The surface this binder covers on ADP-ribosylation/crystallin J1, a bacterial protein, is built from loops and short stretches of helix and strand. It mixes exposed aromatic side chains, including several tryptophans, with acidic and basic groups.

Target sequence: METTRLYRPVGLKEMELIAETGYTEFPPRLDWQPIFYPVTNQQYAEQIAFEWNTVDEFSGFIGIVTAFEVKTAFLEKYEVQNVGDKSHNELWVPSEDLMEFNSNIYNGIELVNVFFTARSFISSNVELKHKLDSFRK

The starting design is an 84-residue minibinder: RRYLELFGYYPSQSEIFRDILTRLELIRKREPGASVEELAELAAAQVARYAEIFAEVARVALRKVDDPELRRYLERFLEVLERR

Predicted complex (target, then binder):
């Protein structure tokens, strides 16, 4: 089984929803969100998390970088979109595909980096809080 | 906060910004001769029901973006959403 590693920067509430699934699924999009945006490299996800999520109250002033493996055959229907710098590569997954996308995630969703600020919200999910705190310097 | 209570999900501003950019590119494929301003008008129309949220993100994006064409898009997009 060939898999492709993808990344997604998230804020605290989305991470809490992911945790509630046992770290297996991304939450459904709102009806006005037409696209789910995984990115193809960790560095780009970290840039988004650091530059956007840490200063965004809706993200809880915290940037969380997730990583996950997806069956490569499933991804063949999506083209990589370059959205600026050479490394700014992402997929545009229609929101209606997200349930199927989730079913093609292999071995769950992992946290690979966390960017805290003085303003960062604290999760009421104790297990998640401990995972997040393990990234503090 | 009230937004989270209504929708059960708390979307990041970065993802909303990426959606604003995605709309530009998808509309450009359908309207290849359109000006950036015309593309912005079409994109704003698509999200008019959510104008307050998208306008706020456009304002945030304008503090971060230097590319002149992208700034023209965001400025017109914001202008249309703010019309009374």
């Amino acid at each position: 089984m060939e898999t492709t590693r993808l990344y997604r920067p998230v804020g605290l509430k989305e991470m809490e929803l992911i945790a509630e699934t046992g770290y297996t699924e991304f939450p459904p999009r709102l009806d006005w969100q037409p696209i789910f945006y995984p990115v193809t490299n960790q560095q780009y996800a970290e840039q988004i998390a650091f530059e956007w999520n840490t200063v965004d109250e809706f993200s809880g002033f915290i940037g969380i970088v997730t990583a996950f493996e997806v069956k490569t055959a499933f991804l063949e229907k999506y083209e990589v979109q370059n959205v600026g710098d050479k490394s700014h590569n992402e997929l545009w997954v229609p929101s209606e595909d997200l349930m199927e996308f989730n079913s093609n995630i292999y071995n769950g969703i992992e946290l690979v980096n966390v960017f805290f600020t003085a303003r960062s919200f604290i999760s009421s999910n104790v297990e998640l809080k401990h995972k997040l705190d393990s990234f503090r310097k | 906060r009230r937004y989270l209570e209504l929708f059960g999900y708390y979307p990041s501003q970065s993802e909303i910004f990426r959606d604003i950019l995605t709309r530009l590119e998808l509309i450009r494929k359908r309207e290849p001769g359109a000006s950036v301003e015309e593309l912005a008008e079409l994109a704003a129309a698509q999200v008019a029901r959510y104008a307050e949220i998208f306008a706020e993100v456009a304002r945030v994006a304008l503090r971060k973006v230097d590319d002149p064409e992208l700034r023209r898009y965001l400025e017109r997009f914001l202008e249309v959403l703010e019309r009374r």

The binder's first helix lies across the target, meeting R8 and R29 through charge and W32, Y37, W52 and W92 through ring contacts. The loop before it reaches target L17, L30 and F58, while the third helix touches W32, E51 and W52. Every structure and binding outcome here comes from computation, not experiment. Each mutant is built from, and compared with, the current lead, initially the starting design, and mutations always refer to binder residues.

The binder bearing F54->Y is predicted to stick to the target about as well as the current lead. Both rings rest against target W32 from the third helix, and the added hydroxyl finds no partner on the target. F54 stays.

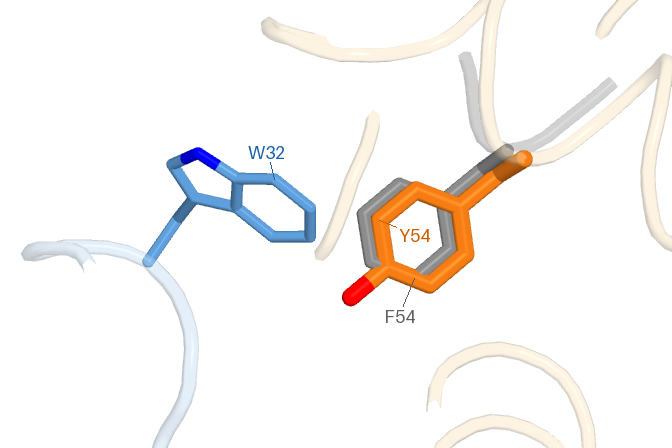
F54->Y beside target W32, with the old side chain in gray, the new one in orange and target residues in blue. Each close-up shows one of several predicted models, with close polar atoms joined by dashes; the text goes by what most predictions agree on, which may be fewer bonds.

E15->D is worth a look, because it improves predicted binding. Both acids form salt bridges from the first helix to target R8 and R29, despite the like charge of target E14 nearby. The shorter aspartate gives up contact with target Y37, while binder D19 gains a hydrogen bond to that tyrosine and binder Q13 reaches target F58. Aspartate may hold the same charge pairs with less flexibility or a better helix fit. This mutant becomes the current lead.

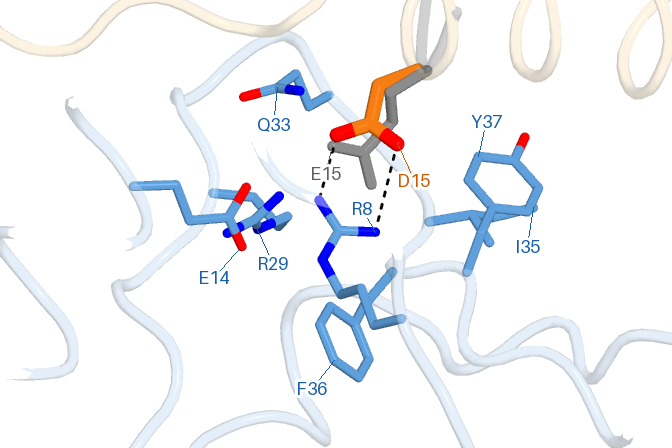
E15->D with target R8, E14, R29 and Y37.

The binder with L26->F should bind about as avidly as the current lead. Leucine and phenylalanine both lean on target W92 from the first helix, so a larger, aromatic side chain seems to add little here. L26 is retained.

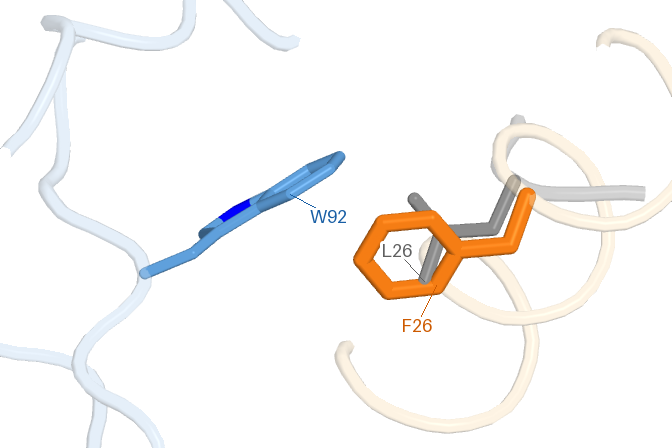
L26->F beside target W92.

In the D15->S mutant, predicted recognition of the target is far poorer than in the current lead. Serine loses the salt bridges to target R8 and R29 and only grazes its surroundings. It also removes the like charge beside target E14, but pairing with the arginines apparently matters much more. D15 stays.

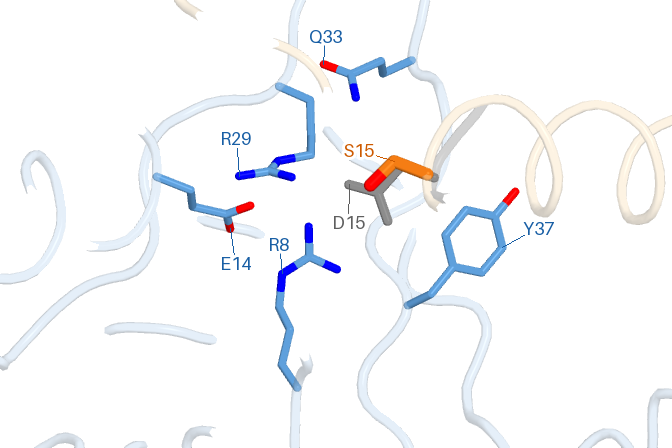
D15->S among target R8, E14, R29, Q33 and Y37.

The binder bearing K64->Y is expected to stick far less well than the current lead. From the third helix, lysine lays its chain against target W52 and donates a hydrogen bond to the backbone of target E51. Tyrosine makes no lasting contact with the target, perhaps because its rigid ring cannot follow the same path. The mutation is dropped.

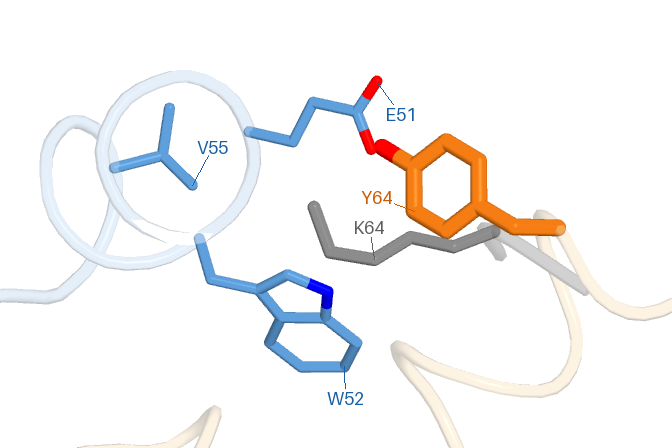
K64->Y near target E51, W52 and V55.

R2->K + Q13->Y + R18->Q deserves a look, since it impairs predicted binding. Position 2 has no stable target contact either way, and Y13 keeps the glutamine's contacts with target W52, D56 and F58. Q18 still holds target Y37, but trades a salt bridge with target E90 for a neutral hydrogen bond. That trade could be costly, though the effects of the three mutations cannot be separated. None is kept.

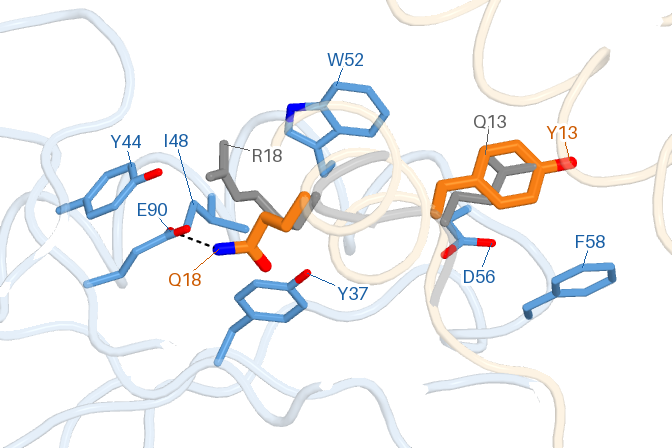
R18->Q and Q13->Y with target Y37, W52, D56, F58 and E90.

The binder with R2->K + Y9->L + Q13->Y should bind less avidly than the current lead. In the lead, loop residue Y9 hydrogen-bonds to target E14 and R29 and nestles against L17, P27 and L30. Leucine here only brushes L30. That loss is a possible cause, but so are R2->K and Q13->Y, which the previous mutant also carries. The lead is unchanged.

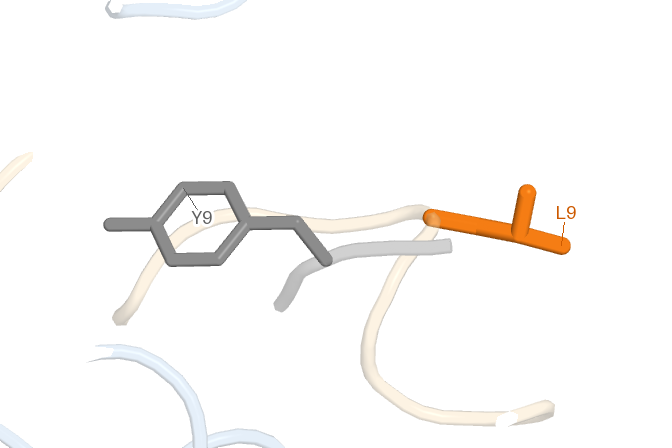
Y9->L, with the old binder overlaid on the new pose and no target residue close enough to draw.

In the Y9->Q + R23->N + Y50->F mutant, modelled recognition is poorer than in the current lead. Q9 retains contact with target L30 but loses the tyrosine's hydrogen bonds. N23 gives up a glancing contact with target W32 and P34, while F50 preserves the ring contact with W32. Position 9 changes most visibly, although it is not tested alone. All three are discarded.

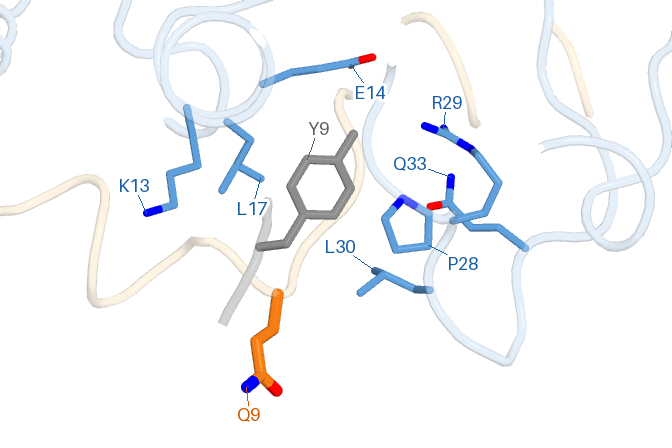
Y9->Q with target E14, L17, R29 and L30.

The binder bearing D19->E is predicted to stick less well than the current lead. Aspartate hydrogen-bonds from the first helix to target Y37. Glutamate still bonds to Y37, and adds contact with target P34 and a hydrogen bond to the backbone of I35. These gains do not explain the decline, although a longer side chain may pay for them in strain or lost freedom. D19 remains.

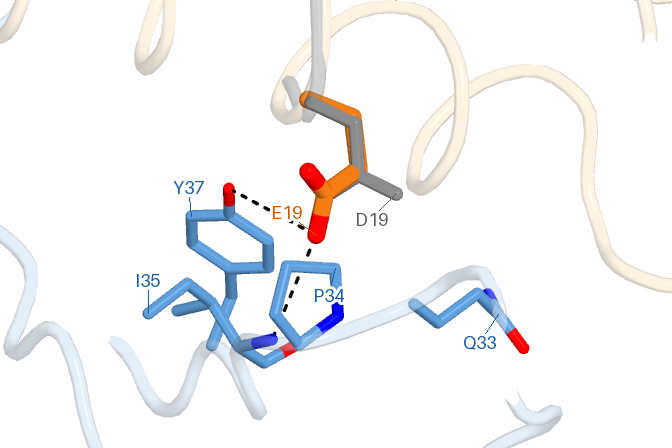
D19->E with target Q33, P34, I35 and Y37.

F7->Y merits a look, because it leaves predicted binding essentially unmoved. Either ring on this loop lies against target L30 and W32, and the hydroxyl adds no bond to the target. F7 stays.

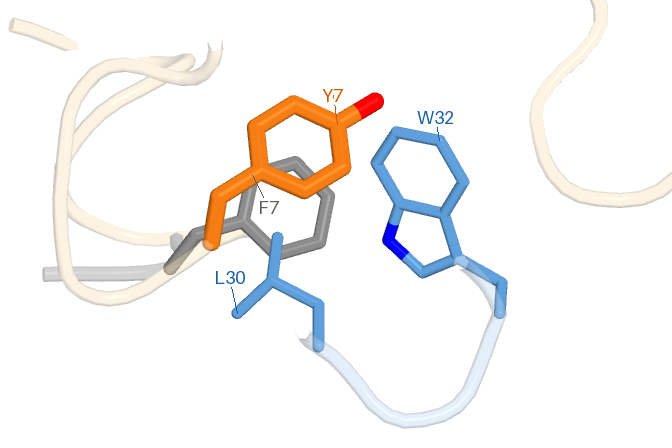
F7->Y beside target L30 and W32.

The binder with F7->N + S14->A + E25->A should bind about as avidly as the current lead. N7 lets go of target L30 and W32, while A14 still touches target W52 and A25 still touches W92. Unless losses and gains cancel, the ring at 7, the hydroxyl at 14 and the charge at 25 all look dispensable. The lead stands.

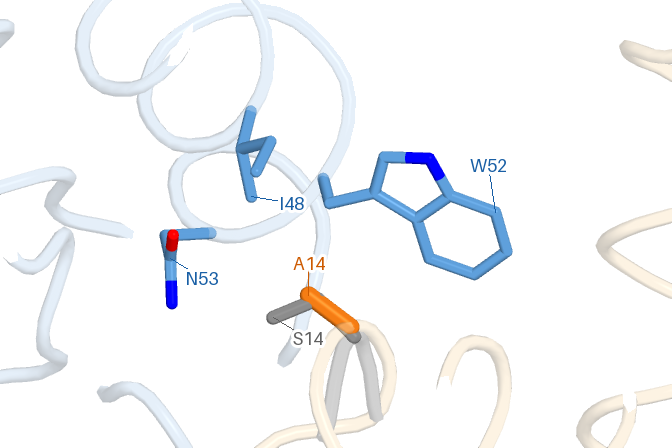
S14->A with target I48, W52 and N53.

In the E25->Q mutant, computed recognition is about equal to that of the current lead. Glutamine rests on target W92 as glutamate does. This single mutation supports the inference that the charge at 25 contributes little, and it is not carried forward.

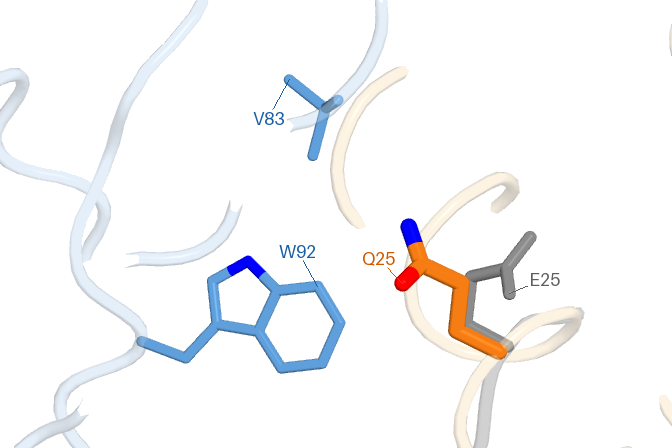
E25->Q near target V83 and W92.

The binder bearing S12->N + L26->Q + K64->M is expected to stick less well than the current lead. N12 turns a marginal loop contact into hydrogen bonds with target E14 and S59. However, polar Q26 only skims target W92, and M64 lies against target E51 and W52 without the lysine's hydrogen bond. Either loss might outweigh the new bonds, and the set is dropped.

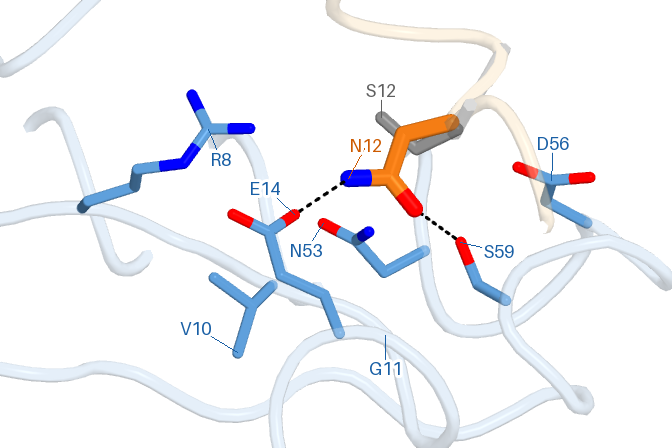
S12->N with target E14, N53, D56 and S59.

Y9->E + I16->Y + D19->E is worth examining, because it sharply impairs predicted binding. E9 abandons the tyrosine's site and touches target K13, while binder Y10 leaves target F58 for the vacated patch. Y16 stays on target W32, and E19 contacts P34 and Y37. Binder D15 also loses its salt bridge to target R29, suggesting a disturbance that spreads beyond the mutated residues. None is kept.

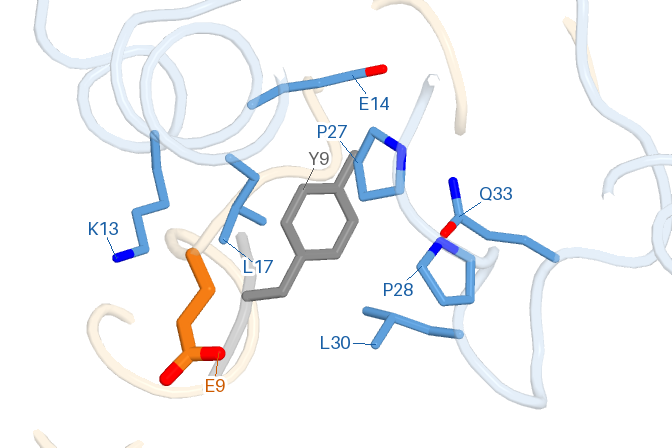
Y9->E with target K13, E14, L17, P27 and L30.

The binder with K64->L should bind far less avidly than the current lead. Leucine still meets target W52 but cannot donate a hydrogen bond to the backbone of target E51. Tyrosine and methionine lose that bond too, so hydrophobic contact alone appears insufficient. Lysine's positive charge beside a glutamate may also help. K64 stays.

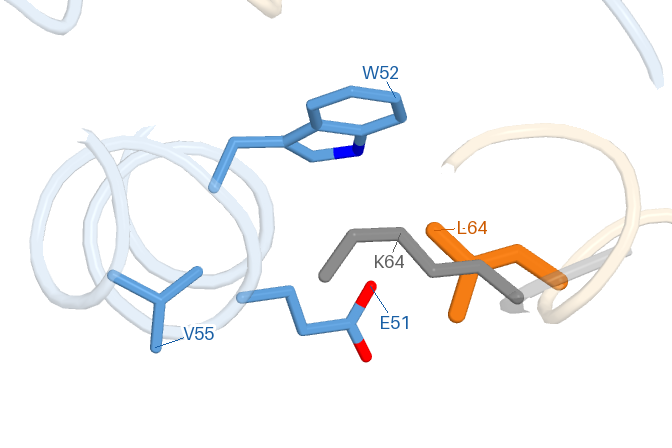
K64->L near target E51, W52 and V55.

In the D19->Y + E25->L + Y50->L mutant, predicted recognition is far poorer than in the current lead. L25 and L50 maintain contact with target W92 and W32, respectively. Y19 presses against target P34 and keeps the backbone hydrogen bond to Y37, but loses the side-chain one. Binder D15 again parts from target R29. Extra bulk at 19 may unseat the helix, though this combination cannot establish that. The lead is unchanged.

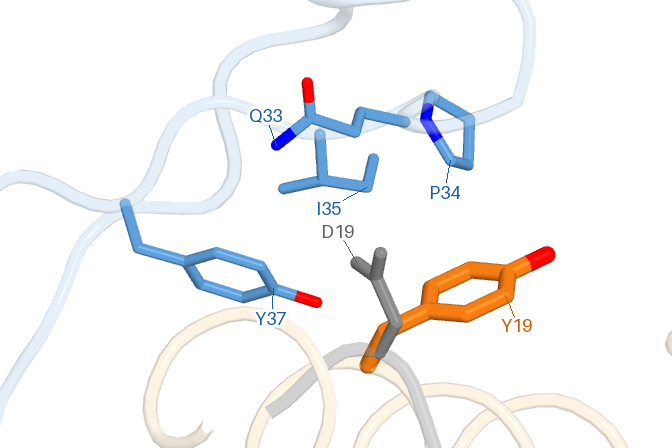
D19->Y with target Q33, P34, I35 and Y37.

The binder bearing Q13->H + I16->V + E25->A is predicted to stick about as well as the current lead. H13 preserves the contacts with target W52, D56 and F58 and adds a hydrogen bond to D56. V16 still reaches target W32, while A25 only grazes W92. The changes may be individually minor or may offset each other, and they are not adopted.

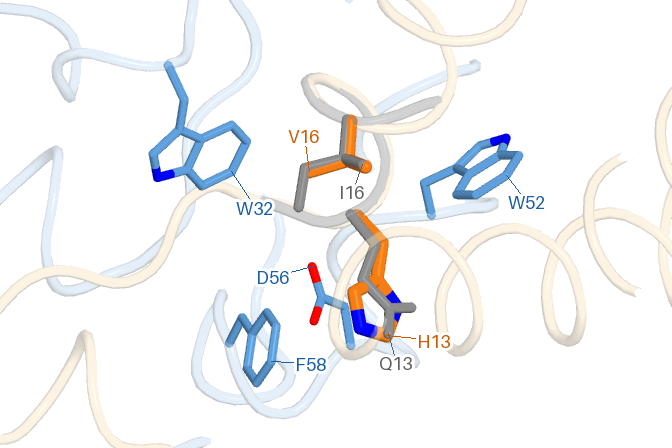
Q13->H and I16->V with target W32, W52, D56 and F58.

Y9->L + R18->Q + L21->R is worth a look, because it improves predicted binding. L9 loses the tyrosine's hydrogen bonds but touches target L17, and Q18 again swaps the salt bridge to target E90 for a hydrogen bond. Where L21 has no stable target contact, R21 reaches from the first helix to form a salt bridge with E90, hydrogen-bond to target Y44 and lie against V83. Y9->L and R18->Q each appear earlier in weaker mutants, which makes R21 a plausible source of the gain, but no mutant isolates it. All three are carried forward.

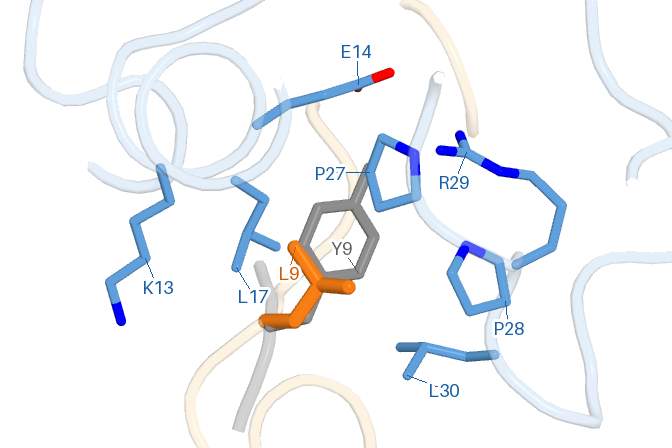
Y9->L with target E14, L17, P27, R29 and L30.

This last lead is the best design overall. It carries Y9->L + E15->D + R18->Q + L21->R and is predicted to bind better than the starting design, with a confidently modelled interface.

Final sequence: RRYLELFGLYPSQSDIFQDIRTRLELIRKREPGASVEELAELAAAQVARYAEIFAEVARVALRKVDDPELRRYLERFLEVLERR

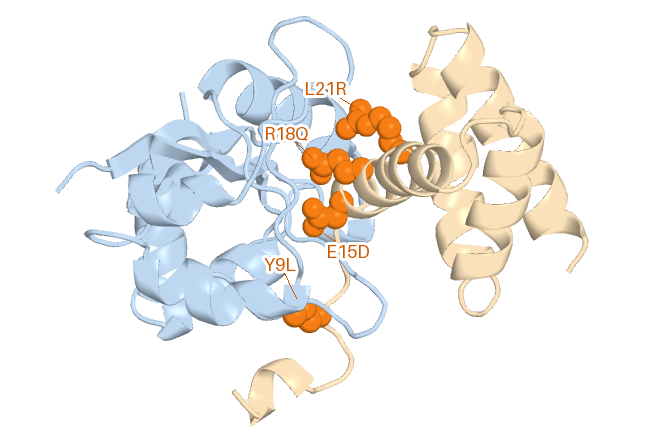
The final complex, with the target in pale blue, the binder in pale orange and side chains that differ from the start as orange spheres.

For this target, the predictions most clearly favor an acid at binder position 15, preferably aspartate, facing target R8 and R29, and a lysine at 64 that lies on target W52 while bonding to the backbone of E51. They favor aspartate over longer side chains at 19, beside target Y37. A positive partner for target E90 also looks useful, with arginine at 21 and glutamine at 18 doing best, though they are tested together only alongside leucine at 9.

Around these polar anchors, the favored designs cover the target's tryptophans: binder positions 16, 50 and 54 offer hydrophobic or aromatic side chains to W32, positions 14, 17 and 60 meet W52, and a hydrophobic residue at 26 meets W92. Position 9 is tyrosine or leucine in every lead, while 7 and 25 tolerate varied chemistry. The predictions argue against removing the charge at 15, replacing K64 with a hydrophobic or aromatic residue, or enlarging 19, and, less certainly, against glutamine or glutamate at 9.